# Nanobody changes against an archaeal VOC family protein

The target was a VOC family protein from a Nitrososphaerota archaeon, possibly a single domain of it.

Target sequence: MVTKTIVHFEIPANEVERLSGFYRTVFGWKFEKAKMPGFDYWLISTGPRGKSVGGGMYKKMGPNDGARNFIGVEEIDSAIETFKKAGGTEVVGKQEVPGQGWSFIGADPEGNVIALWEQMKPARRAGRRRKSKRR

Starting nanobody, numbered sequentially along its chain: QVQLQESGGGLVQAGGSLRLSCAASGNIFGENPMGWYRQAPGKEREFVAGIFRTGTKYADSVKGRFTISRDNAKNTVYLQMNSLKPEDTAVYYCAAFDPIGDTLYWGQGTQVTVSS

The predicted pose of the binder on its target:
């Protein structure tokens, strides 16, 4: 299941309405404001769920904010080890998102920020929705 | 499942200060949006303050009096509340948002009561 592909992306924006309009016009992407009131974060749908990569657009917090990719990995501890051995550095260490997975924010050898994401596997025991995983 | 636990509420005189803490059990991605909300009796829950990476945002009613901060090493978000007014009396809730999962997490709330 793990393909070491981009699983989420972020686009920072100075003017969210204008920039989201560009992506709607050029690519037909859909934008929905996140469910957290008071925050300037929009979820991006680029196509059918499960067949496309989605992302987020947020209001820039500083001039050095840039596009950021989240890359799916099968096992995050070993991916972090390989990342660091290859010359990557840590920006934000490993974090668990309970019920969802694990993330790690690092920088490649030229300082570009990227994220690693391990998706938590569905539960396989009877009392933990095992049947839905199999279907 | 992320669990958020607020603490630091209580009774305080008008003009006083309180510091609220929100500790996450289970780790939250340190760059996730987090915020404080409040609900007074008979009113809708309203935004108070938010933090996302290094940026912060405040409701107009609290600007200059409240300060939000985050300690990623402790997985904790704080709300420093100064110059408290009776109008600040409410249950204060911490919230966190995971944009990858499109999931919003809430704490159970902590009561703040400001007496005149």

Every structure and every effect on binding described here came from computation, not experiment.

## Round 1: F52H

Once F52H was introduced into the starting design, the predicted interaction weakened. In CDR2, F52 had packed against the target's F39, Y41 and Y58. Histidine is smaller and more polar, and may have suited this aromatic patch less well, but the variant could not be docked reliably. The starting design remained the reference.

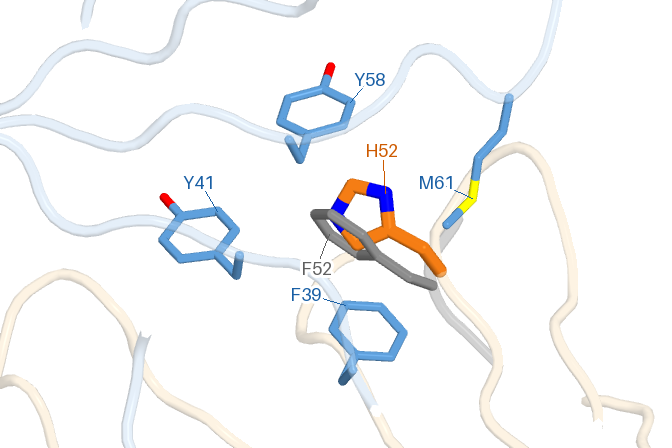
F52H near target F39, Y41, Y58 and M61, with the old side chain gray, the new one orange and target residues blue. These views use one predicted model apiece and draw its polar contacts as dashes; the text counts only contacts that most of the models share.

## Round 2: G35Y and D102N

Due to G35Y and D102N together, the modelled interaction was undermined. G35 in CDR1 had only grazed target M36 and F39, while D102 in CDR3 had formed a salt bridge with target K35 and rested on L43. Crowding by tyrosine or loss of the charge could have been responsible. The variant's placement was uncertain, and neither change could be blamed alone.

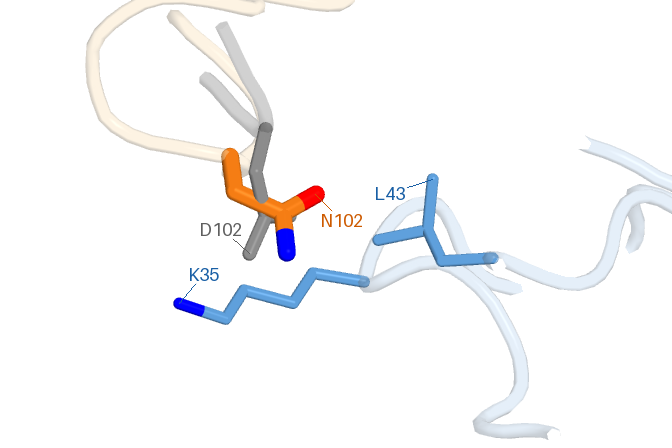
D102N near target K35 and L43, with the variant laid onto the reference's pose.

## Round 3: E31I

E31I tended to worsen predicted binding. In CDR1, E31 had paired with target R68 and lain against V92. Isoleucine could offer hydrophobic contact but no negative charge, a plausible cause of the decline, although no dependable binding geometry emerged.

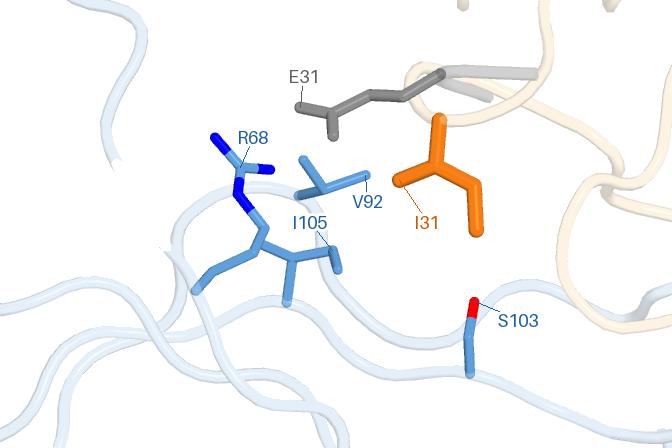
E31I near target R68, V92, S103 and I105.

## Round 4: E31T and T103V

With E31T and T103V in place, the computed interaction weakened. Threonine, short and neutral, could not reproduce E31's salt bridge to target R68, and T103 in CDR3 had held no consistent target contact. That made position 31 the likelier cause, but the changes were not separated and the modelled complex was unreliable.

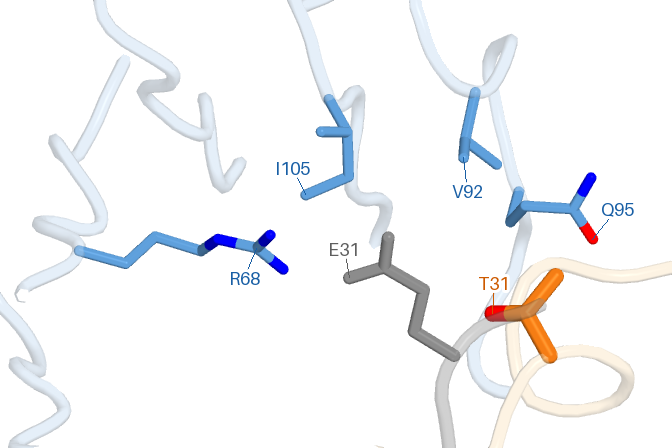
E31T near target R68, V92, Q95 and I105, with the variant laid onto the reference's pose.

## Round 5: R53Y

Due to R53Y, the predicted interaction suffered. R53 in CDR2 had formed a salt bridge with target E10 and had both hydrogen-bonded to and packed against Y58, despite lying near the like-charged R68. Losing the pairing with E10 may have outweighed any relief of repulsion, though tyrosine's own contacts could not be established.

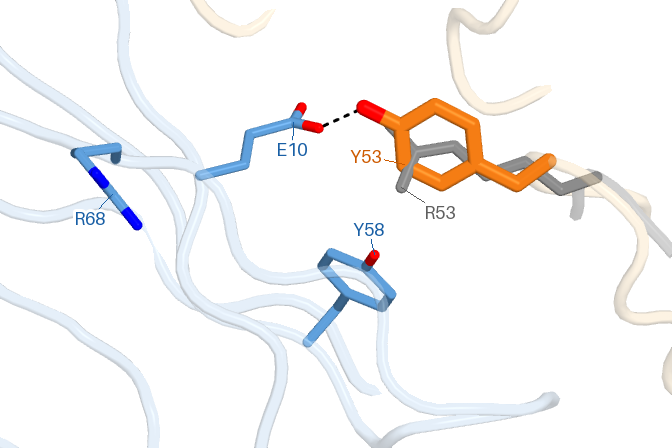
R53Y near target E10, Y58 and R68.

## Round 6: E31L

E31L tended to reduce predicted binding, and again left the nanobody's position in doubt. Like isoleucine and threonine, leucine could not supply E31's charge pairing with target R68, suggesting that hydrophobic contact near V92 was no substitute. The starting design was still the reference.

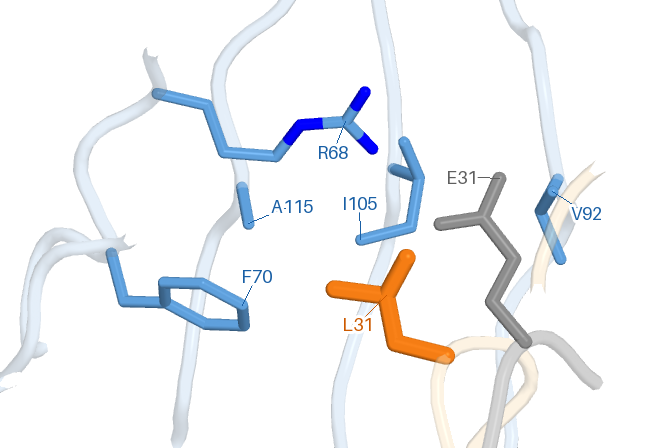
E31L near target R68, F70, V92, I105 and A115.

## Round 7: D98V

Once D98V was introduced, the predicted interaction strengthened greatly. This CDR3 position packed against target V97 both before and after, and the nanobody's P33 gained a contact with target M36. Aspartate had no salt bridge there, so valine probably spared the cost of burying an unpaired charge against a hydrophobic side chain. This variant became the reference.

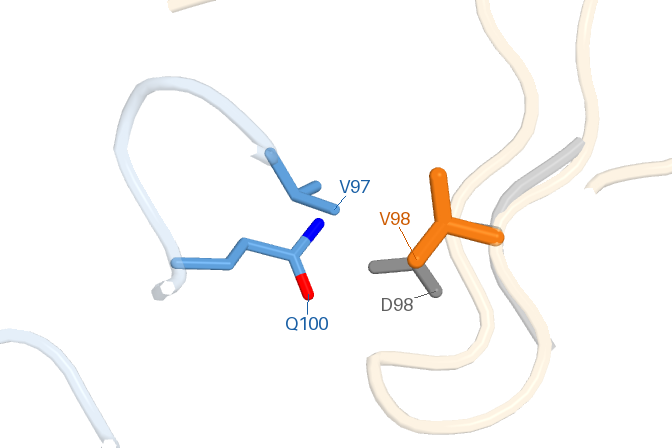
D98V near target V97 and Q100.

## Round 8: F52H

Due to F52H, now on the V98 background, the modelled interaction was severely undermined. F52 had touched target F39, Y41, Y58 and M61, whereas histidine kept only the last two. The nanobody's R53 traded its salt bridge with target E10 for one with D65, T54 settled against M61 and D65, and P33 lost M36. Phenylalanine thus appeared both to fill the aromatic patch and to hold CDR2 in position.

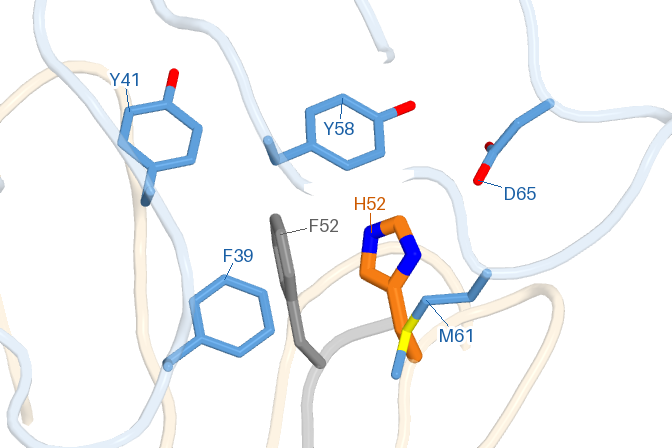
F52H near target F39, Y41, Y58, M61 and D65.

## Round 9: F97H

F97H tended to leave predicted binding about the same. In the reference, this CDR3 phenylalanine lay against target A34, M36 and Y41, and histidine retained only M36. Meanwhile, the nanobody's D102 gained packing on target A34 and K35 and a hydrogen bond to the K35 backbone, which may have compensated. F97 was kept.

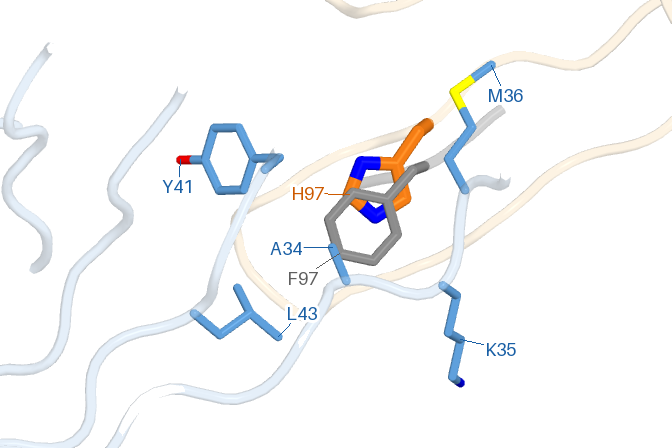
F97H near target A34, K35, M36, Y41 and L43.

## Round 10: F29M

Once F29M was introduced, the computed interaction persisted essentially unaltered. F29 in CDR1 had packed on target F70 and S103 in the starting model, but in the current reference it merely brushed Q95, as did methionine. There was apparently little to gain or lose, and the reference stood.

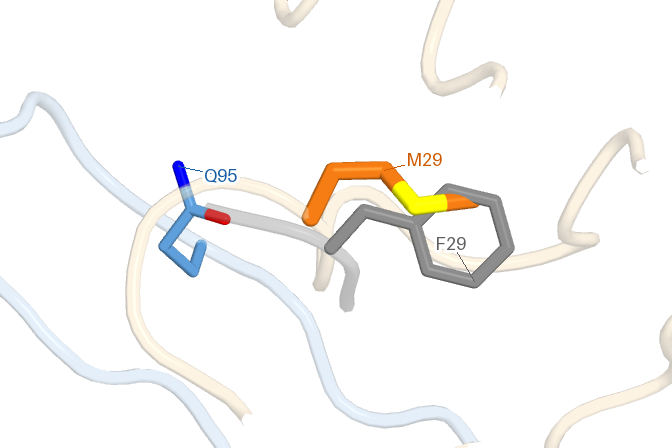
F29M near target Q95.

## Round 11: F29M and G55L

Due to F29M and G55L together, the predicted interaction was reinforced. Position 29 still only skimmed target Q95, but in CDR2, leucine packed against target M61, which glycine had hardly reached. The nanobody's R53 shifted its packing from target R68 to M61, framework F47 met F39, and Q1 gained a backbone hydrogen bond with P98.

Since F29M alone had been neutral, the gain probably came from leucine covering the hydrophobic methionine. Both changes entered the reference.

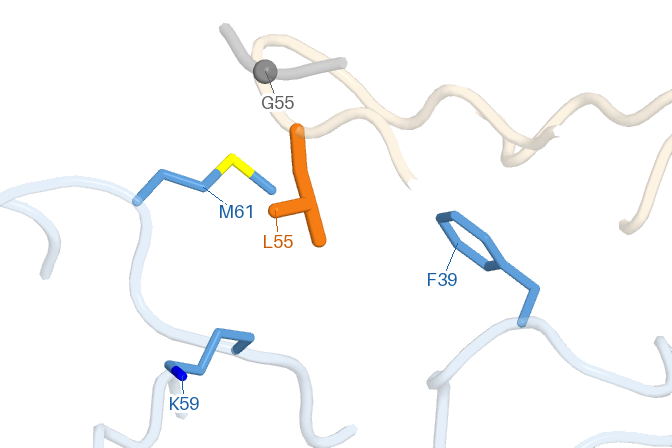
G55L near target F39, K59 and M61.

## Round 12: R53Q

R53Q tended to worsen predicted binding sharply. Glutamine kept the contact with target M61 but lost the salt bridge to E10 and the hydrogen bond to Y58. Further away, the nanobody's Q1, I28 and G30 lost contacts with target P98, V97 and Q95, respectively. Together with R53Y, this suggested that a long, positive side chain was worth having even beside target R68.

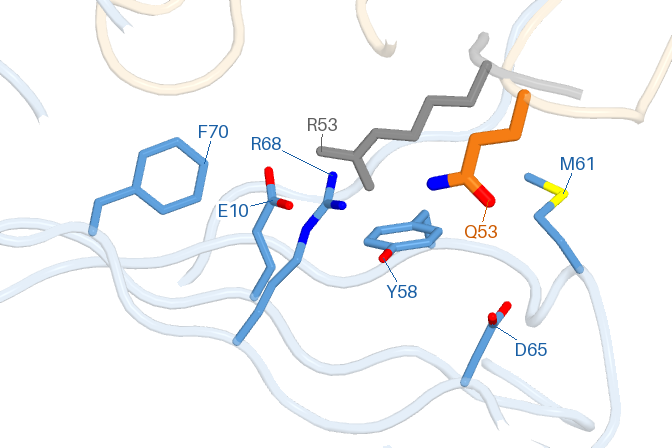
R53Q near target E10, Y58, M61, D65, R68 and F70.

## Round 13: P33T and D102W

Once P33T and D102W were introduced, the modelled interaction weakened greatly. Threonine in CDR1 retained proline's contacts with target M36 and F39, and tryptophan retained aspartate's with L43. The nanobody's F97 lost L43, while M29, F47 and K57 gained contacts with target Q95, P37 and G38, respectively.

These contacts did not explain so large a drop. Loss of proline's rigidity, loss of the charge near target K35 and tryptophan's bulk all remained possible causes.

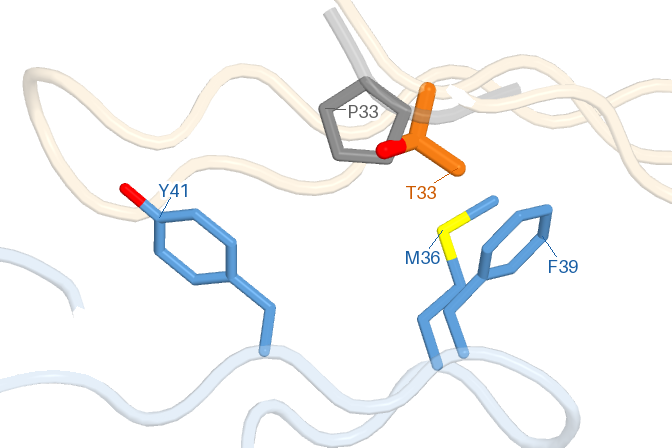
P33T near target M36, F39 and Y41.

## Round 14: P99F

Due to P99F, the predicted interaction was badly undermined. P99 in CDR3 had rested on target Y41, and phenylalanine reached H8 and F70 as well. However, the nanobody's G30 lost its backbone hydrogen bond to target Q95, E31 lost V92, and F47 lost F39. The larger ring may have wedged the partners apart, or the loop may have needed proline's constrained backbone.

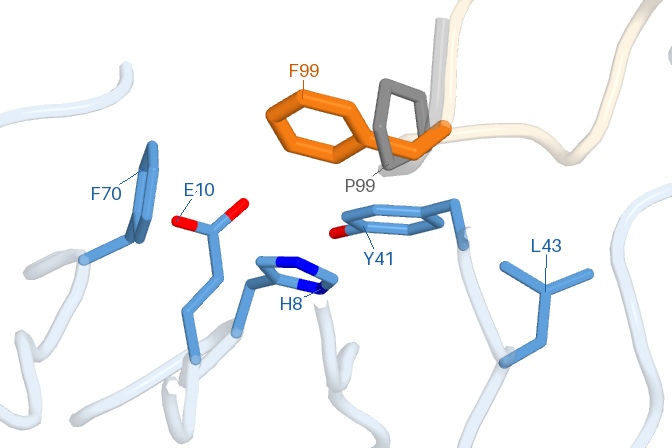
P99F near target H8, E10, Y41, L43 and F70.

## Round 15: I28A

I28A tended to improve predicted binding. I28 in CDR1 had packed against target V97, whereas alanine only lightly touched Q95, E96 and V97. The nanobody's N27 gained a hydrogen bond to the target's E96 backbone, P33 reached Y41, and L55 reached K59, while G30 lost its bond to Q95 and F97 lost Y41. The smaller side chain plausibly let CDR1 settle more favorably along this strand. The change was carried into the reference.

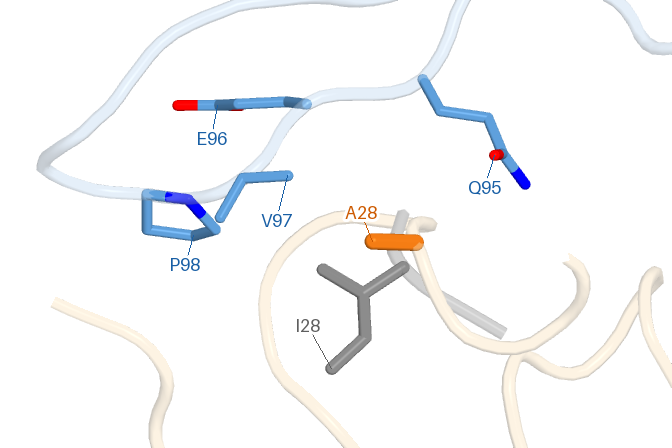
I28A near target Q95, E96, V97 and P98.

## Round 16: T103S

Once T103S was introduced, the predicted interaction stayed much as it was. Serine formed a hydrogen bond with target Q100, which threonine had scarcely touched, but the neighboring L104 lost its packing on target M36. The two effects may have cancelled, and T103 was kept.

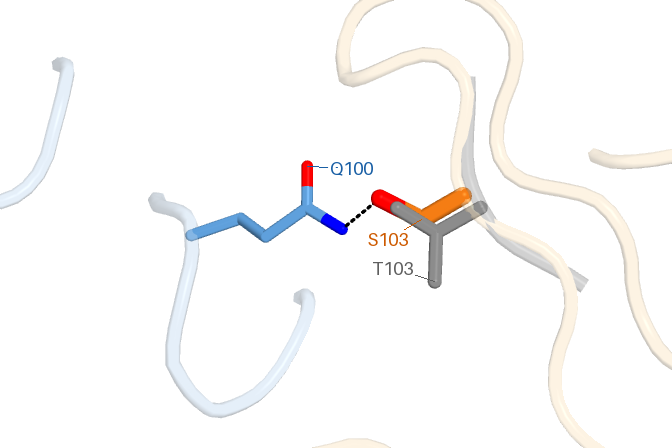
T103S near target Q100.

## The best design

The reference from round 15 was best overall, carrying I28A, F29M, G55L and D98V. It was predicted to bind far better than the start, with a confidently modelled interface.

Final sequence: QVQLQESGGGLVQAGGSLRLSCAASGNAMGENPMGWYRQAPGKEREFVAGIFRTLTKYADSVKGRFTISRDNAKNTVYLQMNSLKPEDTAVYYCAAFVPIGDTLYWGQGTQVTVSS

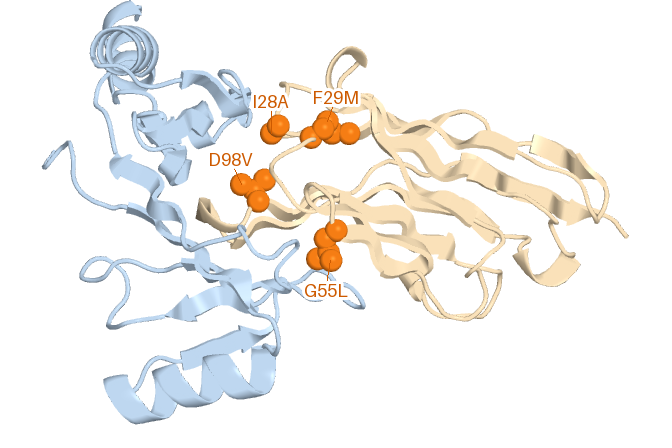
The whole final complex, with the target pale blue, the nanobody pale orange and the side chains that differ from the start as orange spheres.

## What the predictions favored for this target

The predictions favored hydrophobic side chains on the target's nonpolar surfaces: F52 against F39, Y41 and Y58, L55 over M61, and V98 beside V97. They also favored complementary charges, with the nanobody's R53 facing target E10 and, less certainly, E31 facing R68. Compact residues suited two other sites, with A28 beside target Q95 to V97 and P99 on Y41.

Several contacts were present in both the starting and final models but were never tested alone. The nanobody's I100 packed on target H8, F70 and W117, Y37 lay on M36 and P37, K57 paired with D40, and D102 paired with K35. Positions 29, 97 and 103 tolerated the single changes tried.

The predictions argued against neutralizing R53 or E31, making position 52 polar, leaving an unpaired acid beside target V97, and putting a bulky ring at position 99. Added local contacts brought no predicted benefit when the rest of the interface gave way to accommodate them.